Designing an antibody Fv against a Cohnella helix-turn-helix regulator

The starting design is an antibody Fv that sits across helices and neighbouring strands of its target, a helix-turn-helix transcriptional regulator from Cohnella. Every structure and binding outcome here comes from computation, and none has been measured.

Target sequence: MPATDREIDGAAECQSAIEEVLEVIGGKWSFLVIAHLKGSPVRFNELKRRIAGISTQSLAVFLRQLERSGIVRREVFPTLPVTVEYSLTEKGMDYAGLIEAIRRCGIKWRGGAQ

Starting design: VH: DVQLQESGPSLVKPSQTLSLTCSVTGDSITNGFWSWIRKFPGNRLEYMGFVLEEGDTYYNPSLKSRISITRDTSKNQYYLDLNSVTTEDTATYYCANDFLDYWGQGTLVTVSA VL: DIVLTQSPATLSVTPGNSVSLSCRASQSVSKSLHWYQQKSHESPRLLIKYASKLASGIPSRFSGSGSGTDFTLSINSVETEDFGMYFCQQGGDGPFTFGGGTKLEIK

Folding the sequences together gives this model.
Amino acid sequence: MPATDREIDGAAECQSAIEEVLEVIGGKWSFLVIAHLKGSPVRFNELKRRIAGISTQSLAVFLRQLERSGIVRREVFPTLPVTVEYSLTEKGMDYAGLIEAIRRCGIKWRGGAQ
Amino acid sequence: DVQLQESGPSLVKPSQTLSLTCSVTGDSITNGFWSWIRKFPGNRLEYMGFVLEEGDTYYNPSLKSRISITRDTSKNQYYLDLNSVTTEDTATYYCANDFLDYWGQGTLVTVSA
Amino acid sequence: DIVLTQSPATLSVTPGNSVSLSCRASQSVSKSLHWYQQKSHESPRLLIKYASKLASGIPSRFSGSGSGTDFTLSINSVETEDFGMYFCQQGGDGPFTFGGGTKLEIK
């Protein structure tokens, strides 16, 4: 195979991986949801309370999206009634680290850095 | 493989409560959240609300005082109750999953004296 | 509530030709815009999710584009099985809402 074909495939693969990450962290609530899941597992209503202004629908949608993406772990406990807790996966902890780096960069360059 | 099926009466009198059941196979209703949608004559669709795994709900504000969505995880079913119906509630009612990629067949409910 | 305005209300097309359907949101929904097909006496069928991602089992002649407030569903080389109603749906903040629909009919 020509080196040019492999270079094109590698660049496209890299761009695709970056776009996947950007789609996740670019969601309206994704930063806050991921950030508030660092630490101990959290139940839905407590997480909603921690994120000012988020609606039940928005939180349910973003948690389900993050679960399907492998970022959030959802654990169901056989209590009466059923108890559900949310936490970050290993992938989710990597995303939380990325979000923290983005936050630091944004704060560093905000304001009079003109 | 996820299948949803609505059941309940097709005729309800004004001022009564419309009660429907959605039976789910191929997935547990503890996975994600589960929705009710209706389609009015004239093809207008309205999202009514959903129920979460722990029983928490979201209701469309237009219906908040009249709607109740509940579930029974042991039967893998969830339910719609719409109180104080009028002829304006005549519609085809659908159950669906969280991102609306699986829908039931729909059931026409007519509200008439 | 986010209002979705679909245009045109009715679109007549000869099979084999290509068409585009418009959905405009009253405020940005980013990429949270989905397209459904509904034929007479059937349930809605998901075609496109998140503006541009083809749903499982949907023919590649369907495609979607847009972000923010302006979205397009395109059907390349319309087939007779494609006639019916098309709805857009937004999954952003607040209640999910649907557009009023576009009827695709044979010319």

Numbering is sequential along each chain. Antibody residues are marked heavy or light, and unmarked residues belong to the target. Heavy F33, heavy F50, heavy F99 and light F96 cover the helical stretch from T56 to R68, where heavy D98 pairs with R64 and R68. CDR-H2 reaches the strand residues R74, V84 and Y86, while CDR-L3 meets K28, W29, Q57 and S58. Each variant is built on the best design so far and compared with it, and only improvements are carried forward.

1. Is the heavy F50N/light Y50L variant a poorer binder than the starting design? Yes, it is predicted to be far poorer. Before the swaps, heavy F50 lies against T56, Q57 and A60, and light Y50 hydrogen-bonds to Q65. Removing both rings leaves no reliable pose, so neither swap can be singled out.

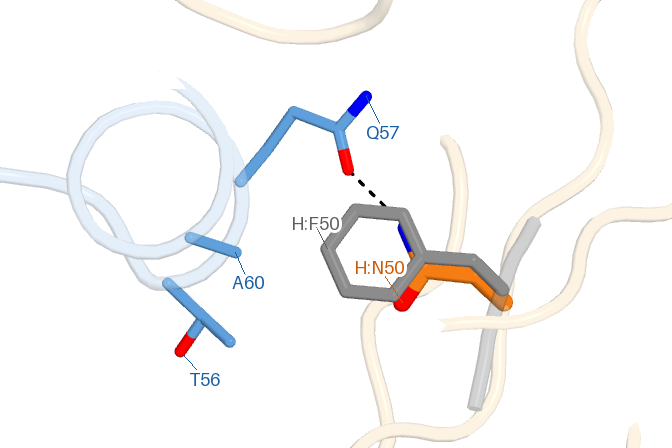
Heavy F50N beside T56, Q57 and A60, with the old side chain gray, the new one orange and target residues blue. These views use one predicted model apiece and draw its polar contacts as dashes; the text follows the consensus of the predictions, so the two can differ.

2. Does light D93T/F96L compromise recognition of the target? Yes, predicted recognition suffers severely. Light D93 makes a salt bridge to K28 and hydrogen bonds to W29 and S58, while light F96 covers Q57 and V61. The swaps remove a charge and a ring, but the resulting pose is too uncertain to show which matters.

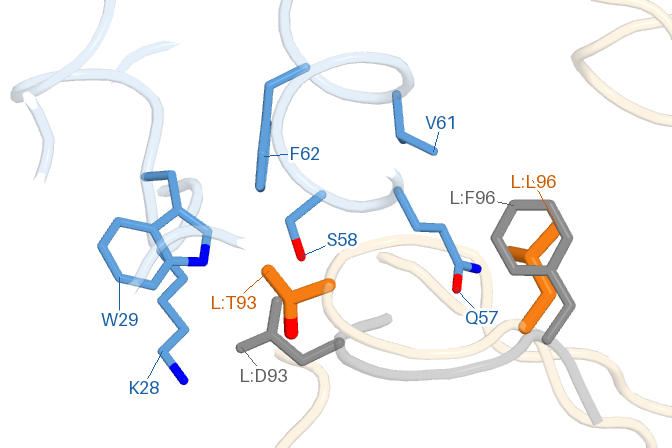
Light D93T/F96L with target K28, W29, Q57, S58, V61 and F62.

3. Does light G91W favour or disfavour binding? It favours predicted binding and is kept. Glycine only grazes V61, whereas tryptophan rests against it, probably burying more of this nonpolar spot on the helix. The gain comes even though light D93 loses its salt bridge to K28.

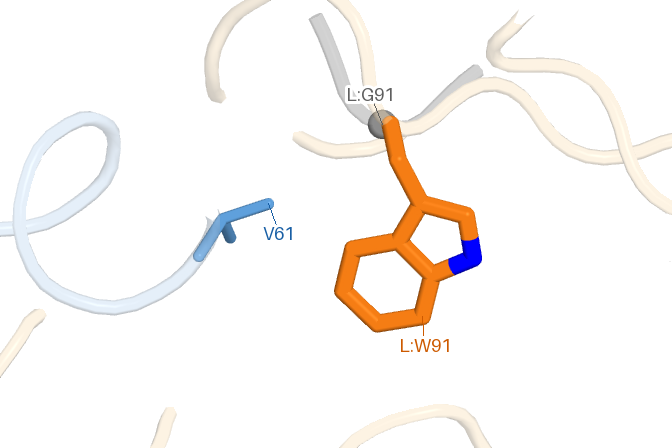
Light G91W with target V61.

4. Put plainly, does heavy F50N/light K53Y help or harm binding? It harms modelled binding. Heavy N50 gives up the ring's contacts with Q57 and A60, and light Y53 trades a salt bridge to E23 for packing against E19 and E23. Either loss could be responsible.

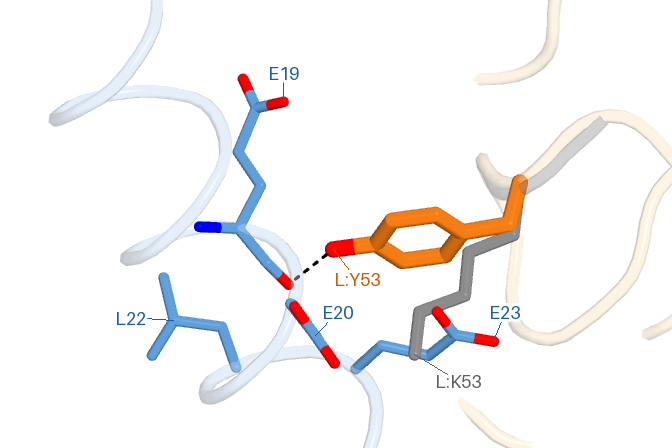
Light K53Y with target E19, E20, L22 and E23, the old binder laid onto the new pose.

5. Is the heavy N97L variant a poorer binder than the best design so far? No, it is computed to be equivalent, and the swap is dropped. Asparagine only brushes R68, and leucine finds no lasting partner. Contacts shift elsewhere, but this position seems to contribute little with either side chain.

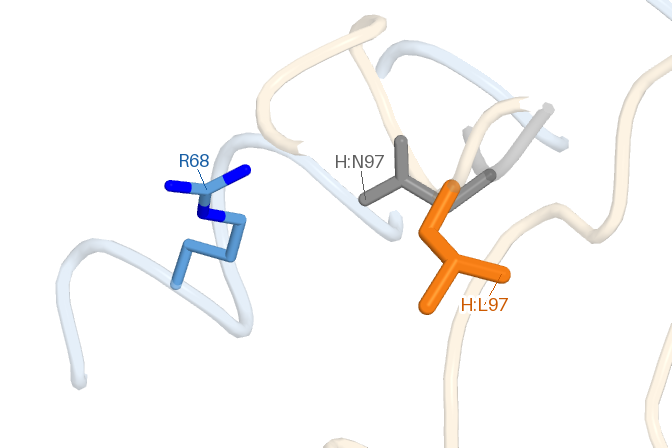
Heavy N97L with target R68.

6. Does heavy E53L/F99L compromise recognition? No, predicted recognition improves greatly, and both swaps are kept. Heavy E53 touches V84 and hydrogen-bonds to Y86, whereas heavy L53 nestles among V76, V82 and V84. A cluster of valines should suit leucine better than a carboxylate, which is costly to shield from water. Heavy L99 retains the phenylalanine's contacts with V61, R64 and R68 but loses Q65. This variant alone cannot divide the credit.

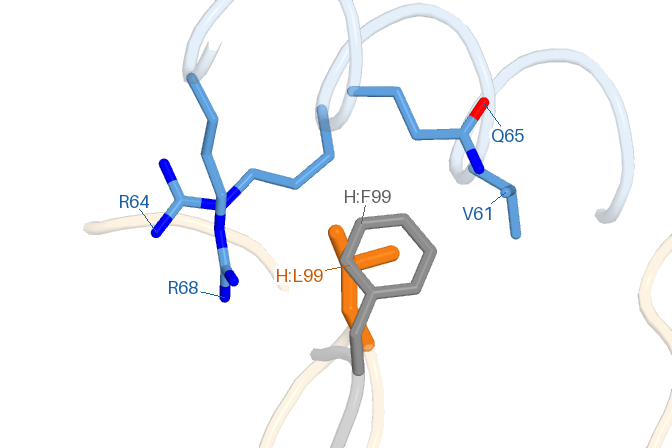
Heavy F99L with target V61, R64, Q65 and R68.

7. Does light G92Y/P95Y favour or disfavour binding? It favours binding in the model, and both tyrosines are carried forward. The old residues scarcely reach the target. Light Y92 now lies along the loop at G27 and K28, with a hydrogen bond between its backbone and that of K28. Light Y95 hydrogen-bonds to S55 and leans on Q57. Together they plausibly widen the interface, although light Y50 loses its hold on Q65.

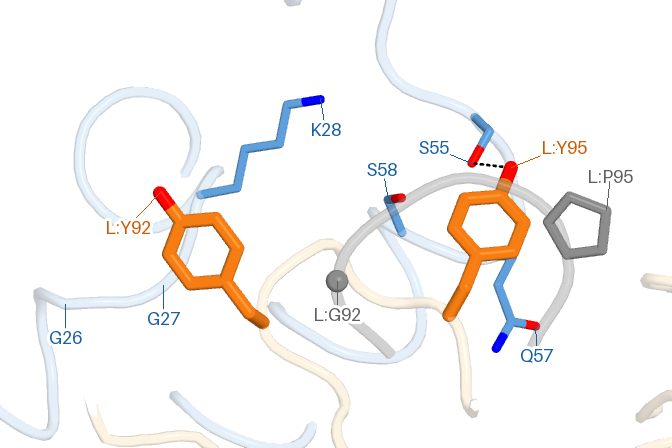
Light G92Y/P95Y with target G26, G27, K28, S55, Q57 and S58.

8. Does heavy L53E/light Y92G help or harm binding? It is predicted to do great harm. Heavy E53 forms a salt bridge with R74 but leaves V76 and V82, and light G92 loses the loop packing and backbone bond. Even with another salt bridge, from heavy E54 to R43, charge pairing apparently cannot replace what these two reversals remove.

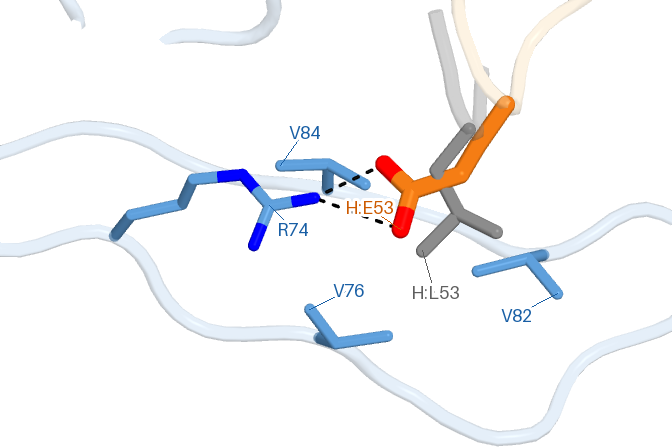
Heavy L53E with target R74, V76, V82 and V84.

9. Is the variant with heavy F50N alone a poorer binder? No, its predicted binding is equivalent, so phenylalanine stays. A hydrogen bond to Q57 replaces the ring's packing on T56, Q57 and A60. The losses in variants 1 and 4 may therefore owe more to their light-chain swaps, or the improved interface may now tolerate asparagine.

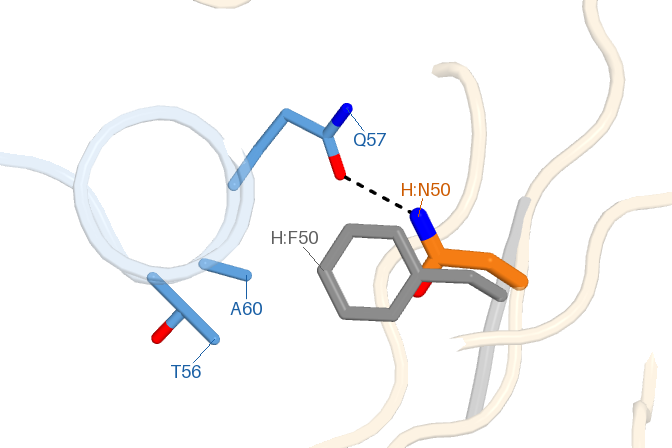
Heavy F50N with target T56, Q57 and A60.

10. Does light W91G/Y92G compromise recognition? No, computed recognition is essentially unaffected, and both rings stay. The glycines surrender packing on V61, Q65, G27 and K28, so the contacts do not explain this tolerance. Light Y95 may now supply enough of the loop's grip. The result also suggests that heavy L53E causes most of the loss in variant 8.

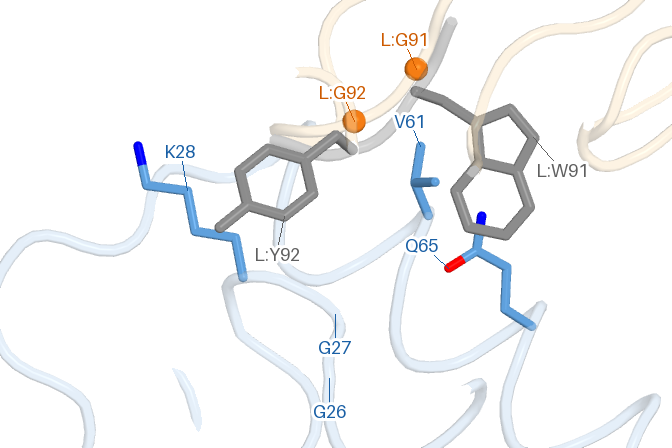
Light W91G/Y92G with target G26, G27, K28, V61 and Q65.

11. Does light Y92F favour or disfavour binding? It is predicted to do neither and is not adopted. Phenylalanine covers G27 and K28 as tyrosine does and preserves the backbone hydrogen bond to K28. The hydroxyl thus appears dispensable.

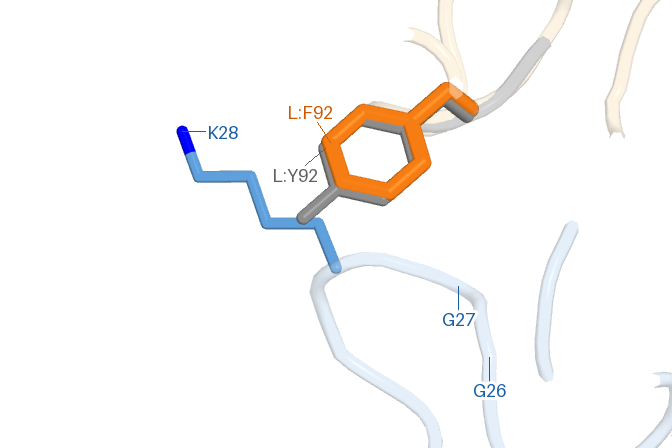
Light Y92F with target G26, G27 and K28.

12. In plain terms, does heavy L99D help or harm binding? It harms predicted binding. Leucine lies against R64, Q65 and R68. Aspartate hydrogen-bonds to Q65 and pairs with R68, but it leaves R64, and heavy D101 loses its own salt bridge to R68. The swap seems to relocate a charge pair while sacrificing nonpolar cover for the arginines' long side chains.

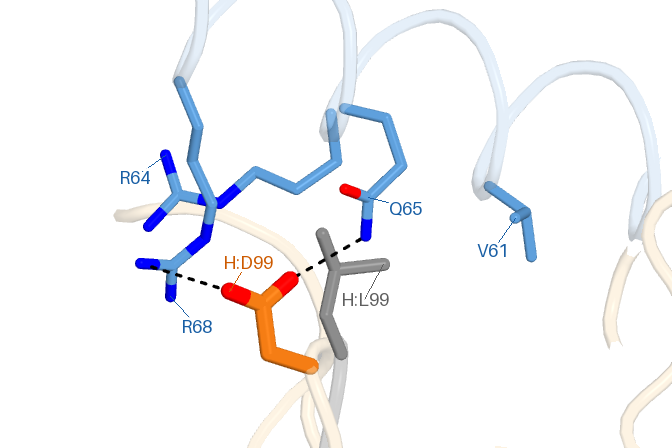
Heavy L99D with target V61, R64, Q65 and R68.

13. Is the light S30F/Y50F variant a poorer binder than the best design so far? No, it is modelled as equivalent and set aside. Light S30 and light Y50 make only glancing contact with G26 and Q65, respectively. Light F30 settles on G26 and light F50 on E23, but a glycine and an acid may offer these rings little nonpolar surface.

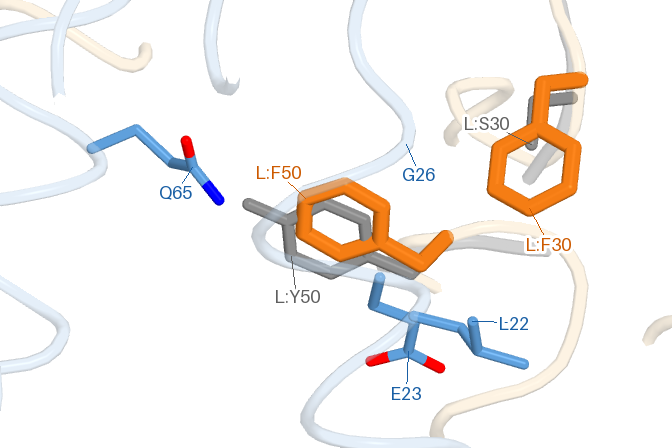
Light S30F/Y50F with target L22, E23, G26 and Q65.

14. Does heavy Y58R compromise recognition? No, expected recognition is about the same, and tyrosine stays. Packing moves from Q57 to T56, and the arginine comes close to K48, another positive charge. A new salt bridge between heavy E54 and R74 may help offset that repulsion and the contacts lost by heavy L53 and heavy D56.

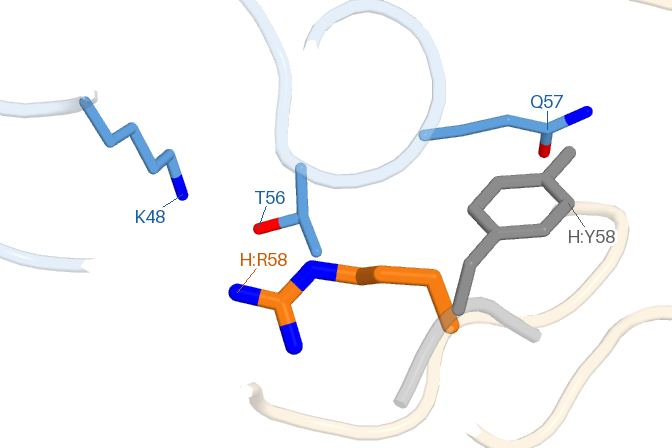
Heavy Y58R with target K48, T56 and Q57.

15. Does heavy N31D/N97Y favour or disfavour binding? It disfavours computed binding. Heavy position 31 hardly reaches R74 with either residue, while heavy Y97 exchanges a faint touch on R68 for a hydrogen bond to R64. Heavy L52 takes over from heavy F33 on A60. These contacts give no clear reason for the decline.

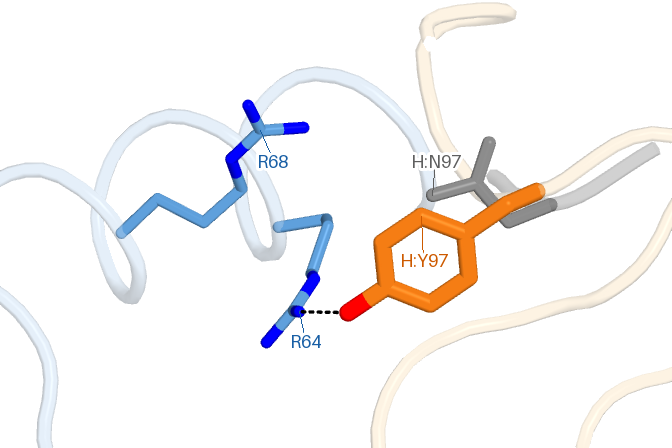
Heavy N97Y with target R64 and R68.

16. Does heavy D98T help or harm binding? It harms binding in the model. Threonine still rests against R64 but cannot make aspartate's salt bridges to R64 and R68, and heavy F33 also slips off R64. Because the swap comes alone, it gives good reason to think this arginine pair needs a negative partner here.

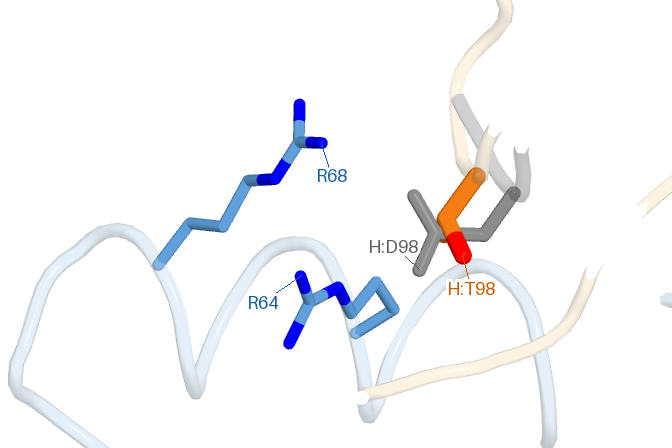
Heavy D98T with target R64 and R68.

17. Is the heavy E54A/light D93G variant a poorer binder? Yes, it is expected to be poorer. Heavy A54 loses the hydrogen bond to Y86 and most of the contact with V84. Light G93 keeps the backbone bond to S58, but neighbouring light G94 loses its bond to Q57, perhaps because consecutive glycines loosen the loop. The two effects cannot be separated.

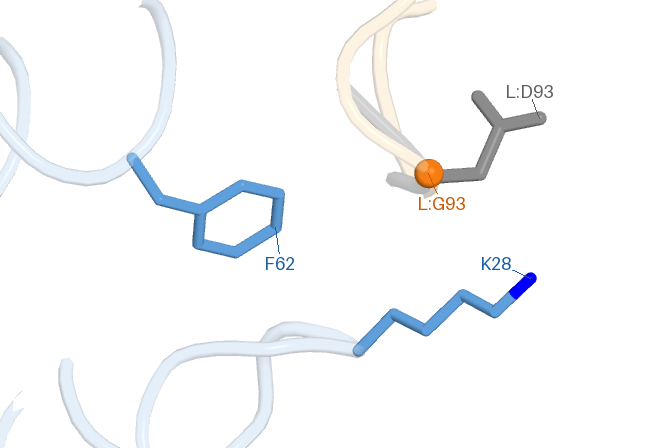
Light D93G with target K28 and F62.

18. Does heavy F33M/light Y95L compromise recognition? Yes, predicted recognition is compromised. Heavy M33 holds A60 and V61 but, unlike phenylalanine, misses R64, as heavy L99 now does too. Light L95 stays on Q57 but has no hydroxyl to offer S55. Either ring, or both, may matter.

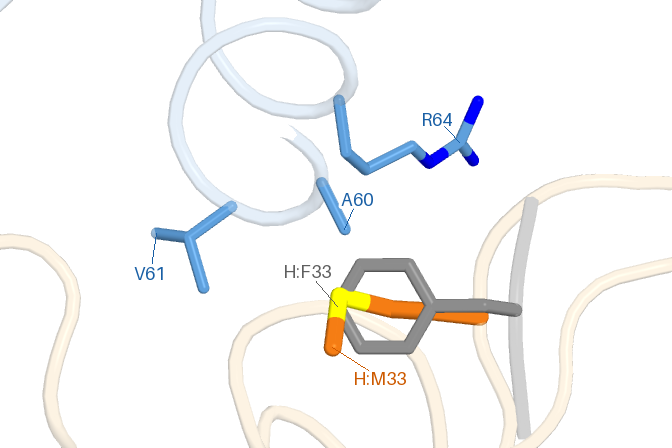
Heavy F33M with target A60, V61 and R64.

The best design overall is variant 7, which carries heavy E53L/F99L and light G91W/G92Y/P95Y. Its interface is confidently modelled, and it is predicted to bind far better than the starting design.

Final design: VH: DVQLQESGPSLVKPSQTLSLTCSVTGDSITNGFWSWIRKFPGNRLEYMGFVLLEGDTYYNPSLKSRISITRDTSKNQYYLDLNSVTTEDTATYYCANDLLDYWGQGTLVTVSA VL: DIVLTQSPATLSVTPGNSVSLSCRASQSVSKSLHWYQQKSHESPRLLIKYASKLASGIPSRFSGSGSGTDFTLSINSVETEDFGMYFCQQWYDGYFTFGGGTKLEIK

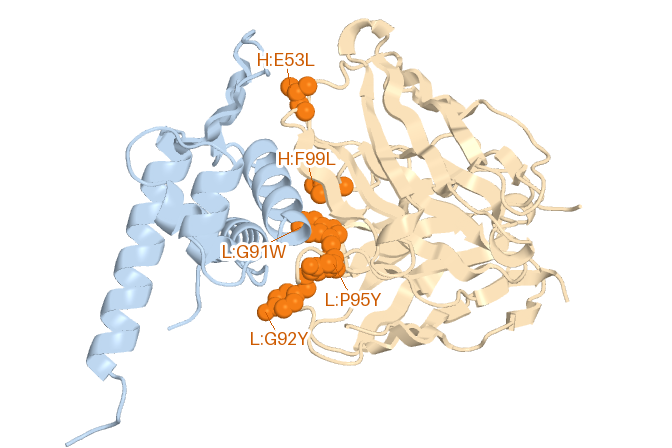
The whole final complex, with the target pale blue, the binder pale orange and side chains that differ from the start as orange spheres.

The predictions favour a binder that combines nonpolar packing with well-placed charge. The clearest preferences are an acid at heavy 98 for R64 and R68, a nonpolar side chain at heavy 99 to lie along those arginines and, by inference from paired swaps, leucine at heavy 53 for V76, V82 and V84. More tentatively, they favour tyrosine at light 95 for S55 and Q57, phenylalanine at heavy 33 on the helix, glutamate at heavy 54 for Y86 and lysine at light 53 for E23.

Tryptophan at light 91 improves predicted binding early on, yet the rings at light 91 and 92 are dispensable in the final design, where heavy 50 and 58 also tolerate the swaps tried. Phenylalanines at light 30 and 50 bring no gain. The predictions argue against acids at heavy 53 or 99, even when they form salt bridges, against removing the charge at heavy 98, and for caution at light 93 and 96.